# Fitting an antibody to a DUF3307 protein

An arginine stood out at this site on the DUF3307 domain-containing protein from Bacillota: in the starting model, both chains of an antibody Fv met around it, each offering an aspartate. Every target–binder complex here was modeled, so the outcomes are predictions, not measurements.

Target sequence: MSNFDILLLAHLVGDYLFQTNWMAVNKVRQWLPLITHSMVYTLTVWVISFLGFHGLPWRACILIFICHIFLDRRNFVFFWSKHVMGLKNGEPSWLHTIADQTFHIIVLALALLV

Starting Fv: VH: QVQLVQSGAEVKKPGASVKVSCKASGYTFTNSIINWMRQAPGQGLEWMGWIIPNSGNTTYADKFQGRVTFTLDTSISTAYMELSRLRSDDTAVYYCARVPIKRGYYYDTLDIWGQGTLVTVSS VL: DVVMTQSPLSLPVTLGQPASISCRSSQSPLDIFDSLQLHWYLQKPGQSPQLLIYLLDDRASGVPDRFSGSGSGTDFTLKISRVEAEDVGVYYCMQALDEIDTFGQGTKLEIK

That arginine was Arg29. Binder residues are marked HC (heavy chain) or LC (light chain), and unmarked residues are the target's. Numbering runs sequentially along each chain, not by an antibody scheme. Each trial was made on the parent, the best design up to that point.

## Trial 1: HC Y105Q and LC E99Y

Glutamine replaced HC Tyr105, which lay against Phe78, Gly90 and Ser93. Tyrosine replaced LC Glu99, which touched Gln30 and hydrogen-bonded to the Trp31 backbone. Predicted binding was reduced, and the parent stayed.

HC Gln105 only grazed the target, while LC Tyr99 shifted to Val28 and Arg29 without the backbone bond. Losing either the aromatic packing or that bond could have been responsible.

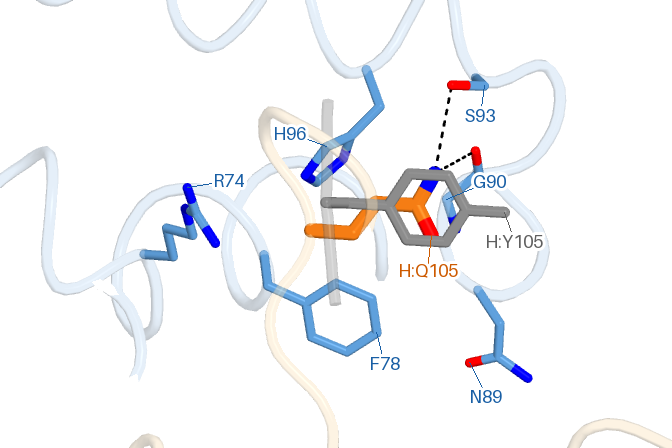
HC Y105Q near Phe78, Gly90 and Ser93, with the old side chain gray, the new one orange and target residues blue. These views use one predicted model apiece and draw its polar contacts as dashes; the text counts only contacts that most of the models share.

## Trial 2: LC D31L and LC D58S

LC Asp31, at the fringe of Phe70 and Arg73, became leucine, and LC Asp58, salt-bridged to Lys82, became serine. The pair was predicted to be harmless but offered no clear gain and was not kept.

LC Leu31 rested on Arg73, and LC Ser58 hydrogen-bonded to Lys82. These contacts may have offset the lost charge pair.

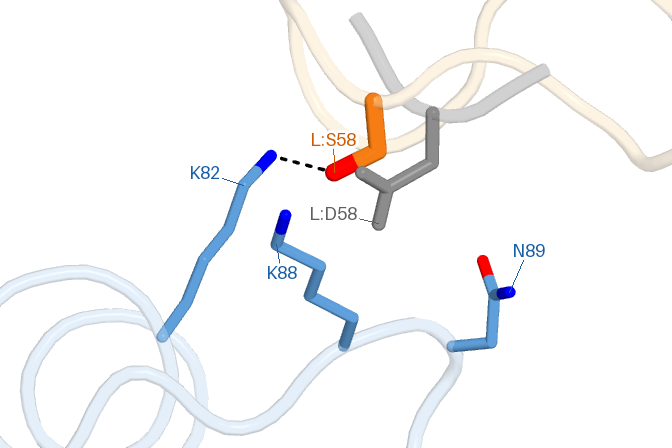
LC D58S beside Lys82, Lys88 and Asn89.

## Trial 3: HC G104A and LC F33Y

HC Gly104, which brushed Arg74, gained a methyl group. LC Phe33, nestled among Phe70, Asn75, Phe76 and Phe79, gained a hydroxyl. Predicted affinity decreased sharply, and both swaps were dropped.

The Fv could not be placed reliably, leaving no contacts to interpret. A hydroxyl might be costly in that aromatic cluster, or alanine might have disturbed the HC loop.

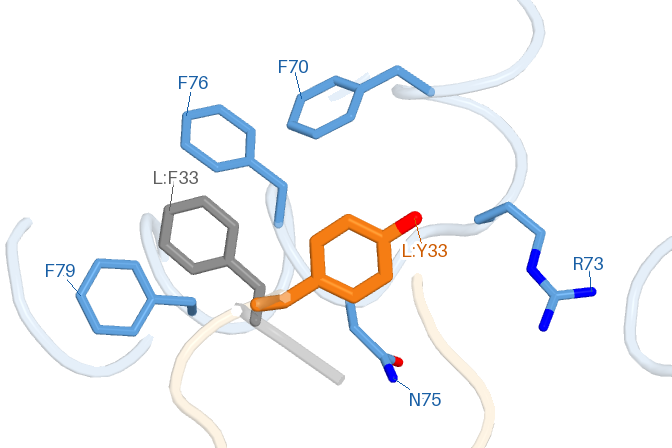
LC F33Y with Phe70, Asn75, Phe76 and Phe79.

## Trial 4: HC I101V and HC G104H

In CDR-H3, HC Ile101, only loosely touching Val25 and Val28, was trimmed to valine, while HC Gly104, near Arg74, became histidine. Predicted binding improved, making this the parent.

HC Val101 settled against Val25 and Val28, and HC His104 reached Tyr16. Nearby, HC Arg103 gained a hydrogen bond to the Gln19 backbone, and HC Asp108 a salt bridge to Arg74. The whole loop apparently seated better, though neither swap could be credited alone. HC position 104 evidently did not require glycine.

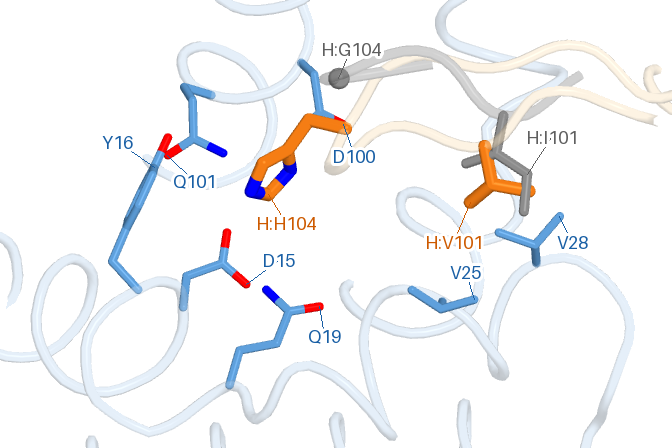
HC G104H and HC I101V with Tyr16, Gln19, Val25 and Val28.

## Trial 5: HC S55Q and LC D34Y

HC Ser55, hydrogen-bonded to Asn26, was lengthened to glutamine. Tyrosine replaced LC Asp34, which paired with Arg73 and hydrogen-bonded to Asn75. The combination was expected to hurt badly and was discarded.

No dependable binding arrangement emerged. Both original side chains were short and polar, so their replacements may have overshot their partners, and tyrosine also removed a countercharge for Arg73.

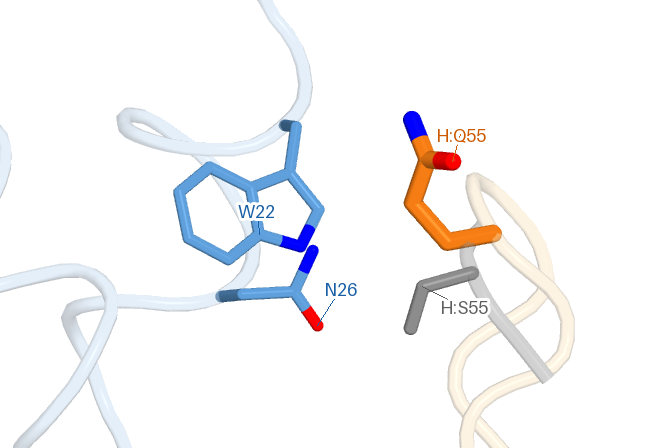
HC S55Q beside Trp22 and Asn26.

## Trial 6: HC N54L and LC F33H

Leucine replaced HC Asn54, which touched Val25 and hydrogen-bonded to Asn26. Histidine replaced LC Phe33 in the target's phenylalanine cluster. Predicted binding was greatly reduced, so the parent stood.

The modeled complex was again too uncertain to read. Leucine cannot make a side-chain hydrogen bond, and histidine is more polar than phenylalanine. Both polar rings tried at LC position 33 accompanied large losses, suggesting a nonpolar preference, although neither was tested alone.

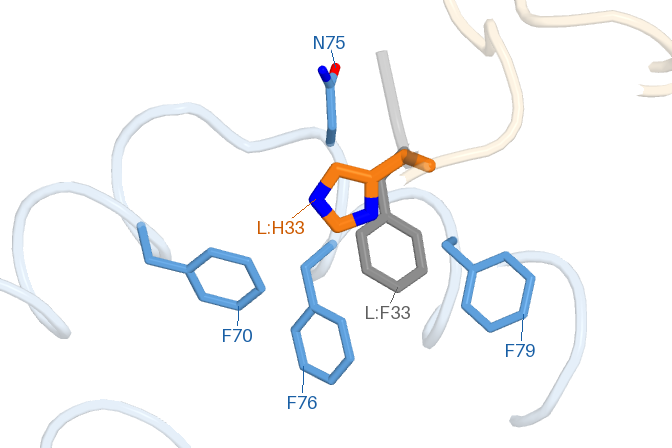
LC F33H with Phe70, Asn75, Phe76 and Phe79.

## Trial 7: HC V99L and HC D108L

Leucines replaced HC Val99, which had no lasting target contact, and HC Asp108, then salt-bridged to Arg74. The swaps were predicted to be helpful and were carried forward.

HC Leu99 reached Arg29, HC Leu108 skimmed Val28 and Arg29, and the LC Ile100 backbone gained a hydrogen bond to Arg29. Arginine has a nonpolar stem beneath its charged tip, and a better fit around it may have outweighed the lost salt bridge.

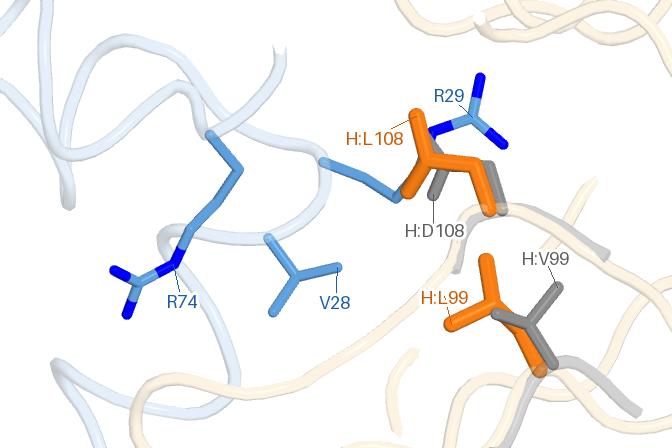
HC D108L and HC V99L with Val28, Arg29 and Arg74.

## Trial 8: HC V101I and HC H104S

HC Val101, against Val25 and Val28, reverted to isoleucine. HC His104, against Tyr16 and Thr97, shrank to serine. Predicted affinity decreased, and neither swap was retained.

HC Ile101 held only Val28, HC Ser104 lost Tyr16, and the bond from HC Arg103 to Gln19 disappeared. This supported the idea that valine and histidine seated the loop, without separating their roles.

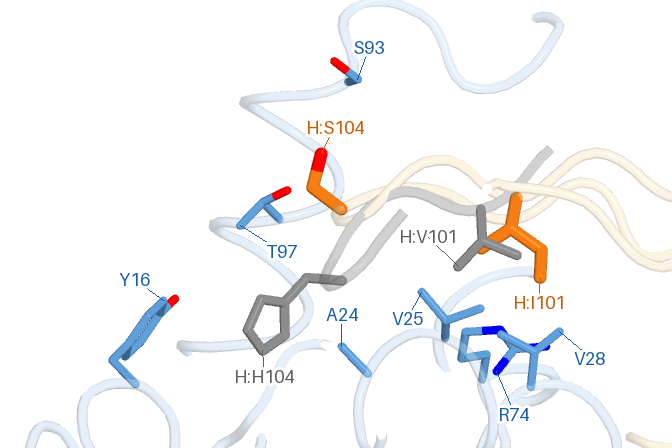
HC H104S and HC V101I with Tyr16, Val25, Val28 and Thr97.

## Trial 9: LC D31T and LC I100V

LC Asp31, still marginal near Phe70 and Arg73, became threonine. LC Ile100, whose backbone bonded to Arg29, became valine. Predicted binding was essentially unchanged, and the parent remained.

LC Thr31 found no consistent partner. LC Val100 kept the hydrogen bond, probably because a main-chain contact could tolerate a slightly smaller side chain.

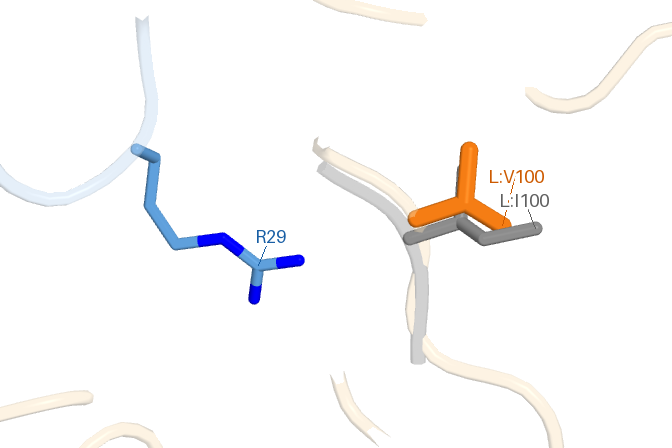
LC I100V beside Arg29.

## Trial 10: HC L99I and LC R59K

Isoleucine replaced HC Leu99, which leaned on Arg29, and lysine replaced LC Arg59, whose backbone bonded to Asn89. These swaps were expected neither to help nor to hurt appreciably and were left behind.

HC Ile99 made only glancing contact with Arg29, suggesting that leucine's closer packing was not critical. LC Lys59 preserved both the charge and the backbone bond.

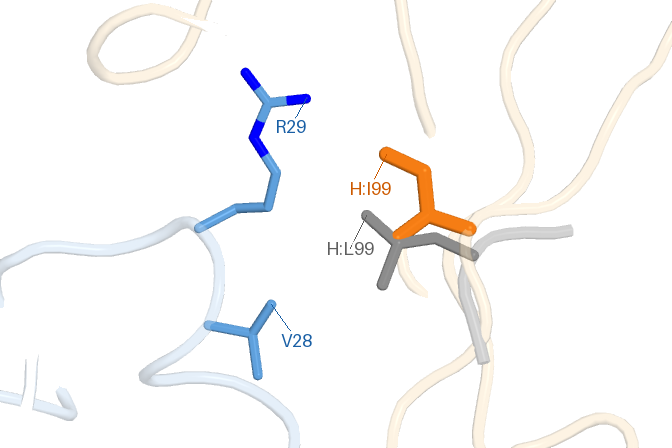
HC L99I beside Val28 and Arg29.

## Trial 11: LC D31F and LC D98Y

Phenylalanine replaced LC Asp31 at the edge of Phe70 and Arg73. Tyrosine replaced LC Asp98, which had begun the run paired with Arg73 but no longer held a stable contact. Predicted affinity increased, and this became the parent.

LC Phe31 lay against Trp31 and Arg73. LC Tyr98 packed along Val28 through Trp31 and against Arg73, hydrogen-bonding to the Lys27 and Gln30 backbones. Its own backbone and that of LC Leu97 bonded to Arg29. The rings probably helped by covering surface that the aspartates had left unused.

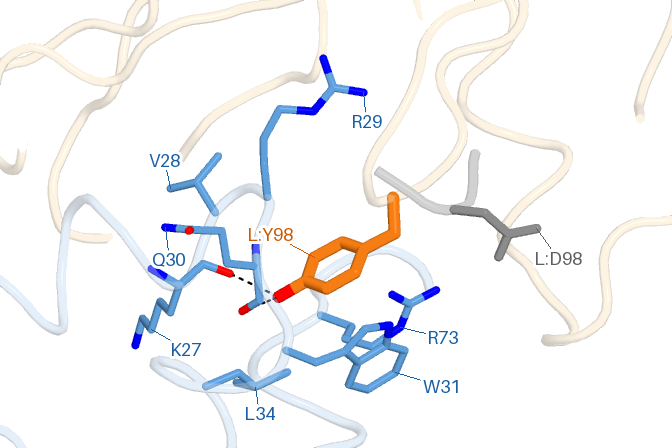
LC D98Y with Lys27 through Trp31 and Arg73.

## Trial 12: HC L108Y and LC L55W

HC Leu108, lightly touching Val28 and Arg29, became tyrosine. LC Leu55, resting on Phe78 with its backbone bonded to Lys82, became tryptophan. The pair was predicted to be very harmful and was rejected.

HC Tyr108 packed against Val28 and bonded to its backbone, while LC Trp55 kept the old contacts, so the local picture did not explain the loss. Elsewhere, LC Leu36 lost Phe78, and LC Asp58 and LC Arg59 lost contacts with Asn89. The extra bulk may have displaced these residues.

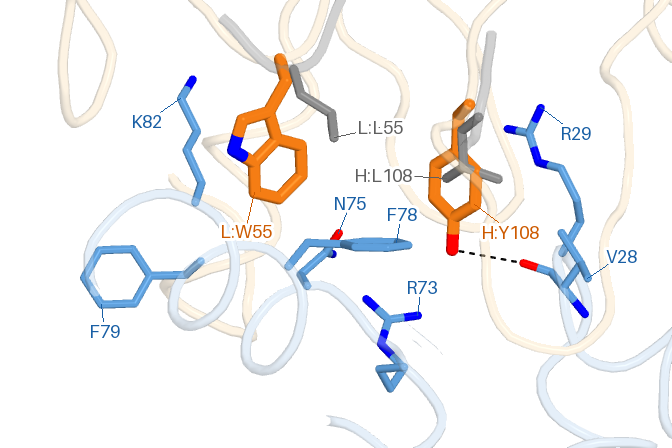
LC L55W and HC L108Y with Val28, Arg29, Phe78 and Lys82.

## Trial 13: HC I52H and LC Y54R

Histidine replaced HC Ile52, which spanned Asn26 and Gln30. Arginine replaced the framework residue LC Tyr54, which lay on Asn89 and bonded to the Asn89 and Gly90 backbones. Predicted affinity decreased steeply, leaving the parent in place.

HC His52 retained only Asn26, and LC Arg54 scarcely met Asn89. Hydrogen bonds from HC Asn54 and HC Arg103 also vanished. Loosening separate parts of the interface at once likely made the loss so large.

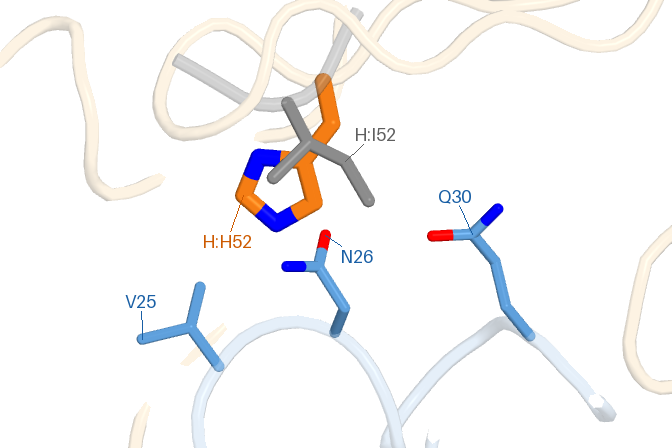
HC I52H with Val25, Asn26 and Gln30.

## Trial 14: HC Y106V and LC D57Q

HC Tyr106, which touched Val28 and Arg74 and bonded to the Asp72 backbone, became valine. LC Asp57, salt-bridged to Lys82, became glutamine. The swaps were expected to hurt and were not adopted.

HC Val106 reached only Val28, and LC Gln57 hardly touched Lys82. The cost could have come from the shorter reach, the missing charge or both.

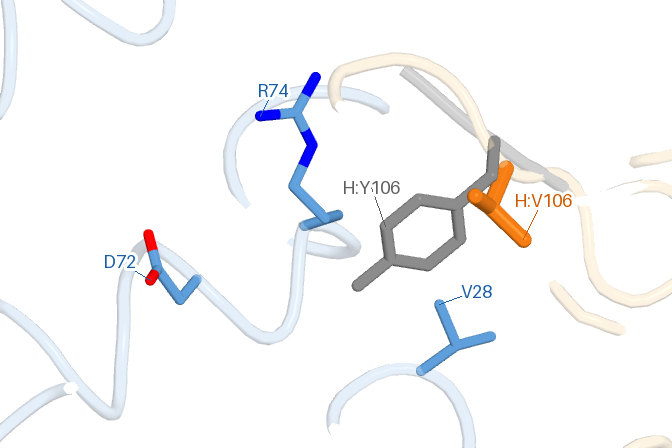
HC Y106V with Val28, Asp72 and Arg74.

## Trial 15: HC Y106P and LC Y98D

Proline replaced HC Tyr106 between Val28, Asp72 and Arg74, while LC Tyr98, lying along Lys27 through Trp31, reverted to aspartate. Predicted binding was reduced, and the parent was kept.

HC Pro106 touched Phe78 instead, and LC Asp98 was again disengaged. Arg29 lost its contacts with HC Leu99 and the LC Leu97 and LC Ile100 backbones. One or both tyrosines probably helped organize the loops around that arginine.

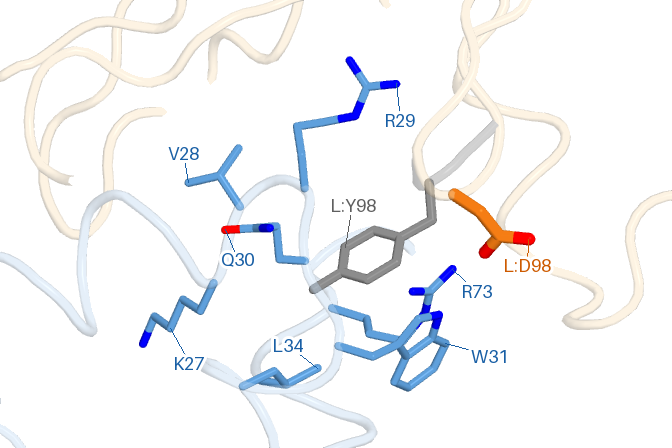
LC Y98D with Lys27 through Trp31 and Arg73.

## The final design

The best design came from trial 11 and carried HC V99L, I101V, G104H and D108L, with LC D31F and D98Y. Its predicted binding was greatly improved over the start, and its interface was modeled with confidence.

Final Fv: VH: QVQLVQSGAEVKKPGASVKVSCKASGYTFTNSIINWMRQAPGQGLEWMGWIIPNSGNTTYADKFQGRVTFTLDTSISTAYMELSRLRSDDTAVYYCARLPVKRHYYYLTLDIWGQGTLVTVSS VL: DVVMTQSPLSLPVTLGQPASISCRSSQSPLFIFDSLQLHWYLQKPGQSPQLLIYLLDDRASGVPDRFSGSGSGTDFTLKISRVEAEDVGVYYCMQALYEIDTFGQGTKLEIK

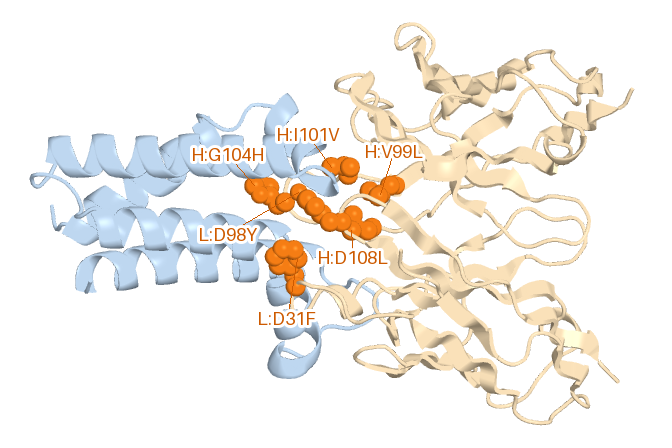
The final complex, with the target pale blue, the binder pale orange and side chains that differ from the start as orange spheres.

## What this target wants

Because swaps came in pairs, single-position preferences remain inferences. The predictions favored enclosing Arg29 with nonpolar side chains (HC Ile33, HC Trp50 and leucine or isoleucine at HC position 99), CDR-L3 backbone hydrogen bonds and a countercharge from LC Asp101. They also favored compact HC Val101 against Val25 and Val28, HC His104 against Tyr16, and the rings of LC Phe31 and LC Tyr98 beside Trp31 and Arg73.

Elsewhere, they favored keeping nonpolar LC Phe33 in the phenylalanine cluster, HC Ile52 against Gln30, and tyrosines at HC positions 105 and 106 and LC position 54. Short polar HC Asn54 and HC Ser55 suited Asn26, while acidic LC Asp34 and LC Asp57 suited Arg73 and Lys82, respectively.

The predictions argued against polar rings at LC position 33, shortening well-engaged aromatics, and enlarging HC position 108 and LC position 55 together. Added bulk fared best where the original side chain had little contact with the target.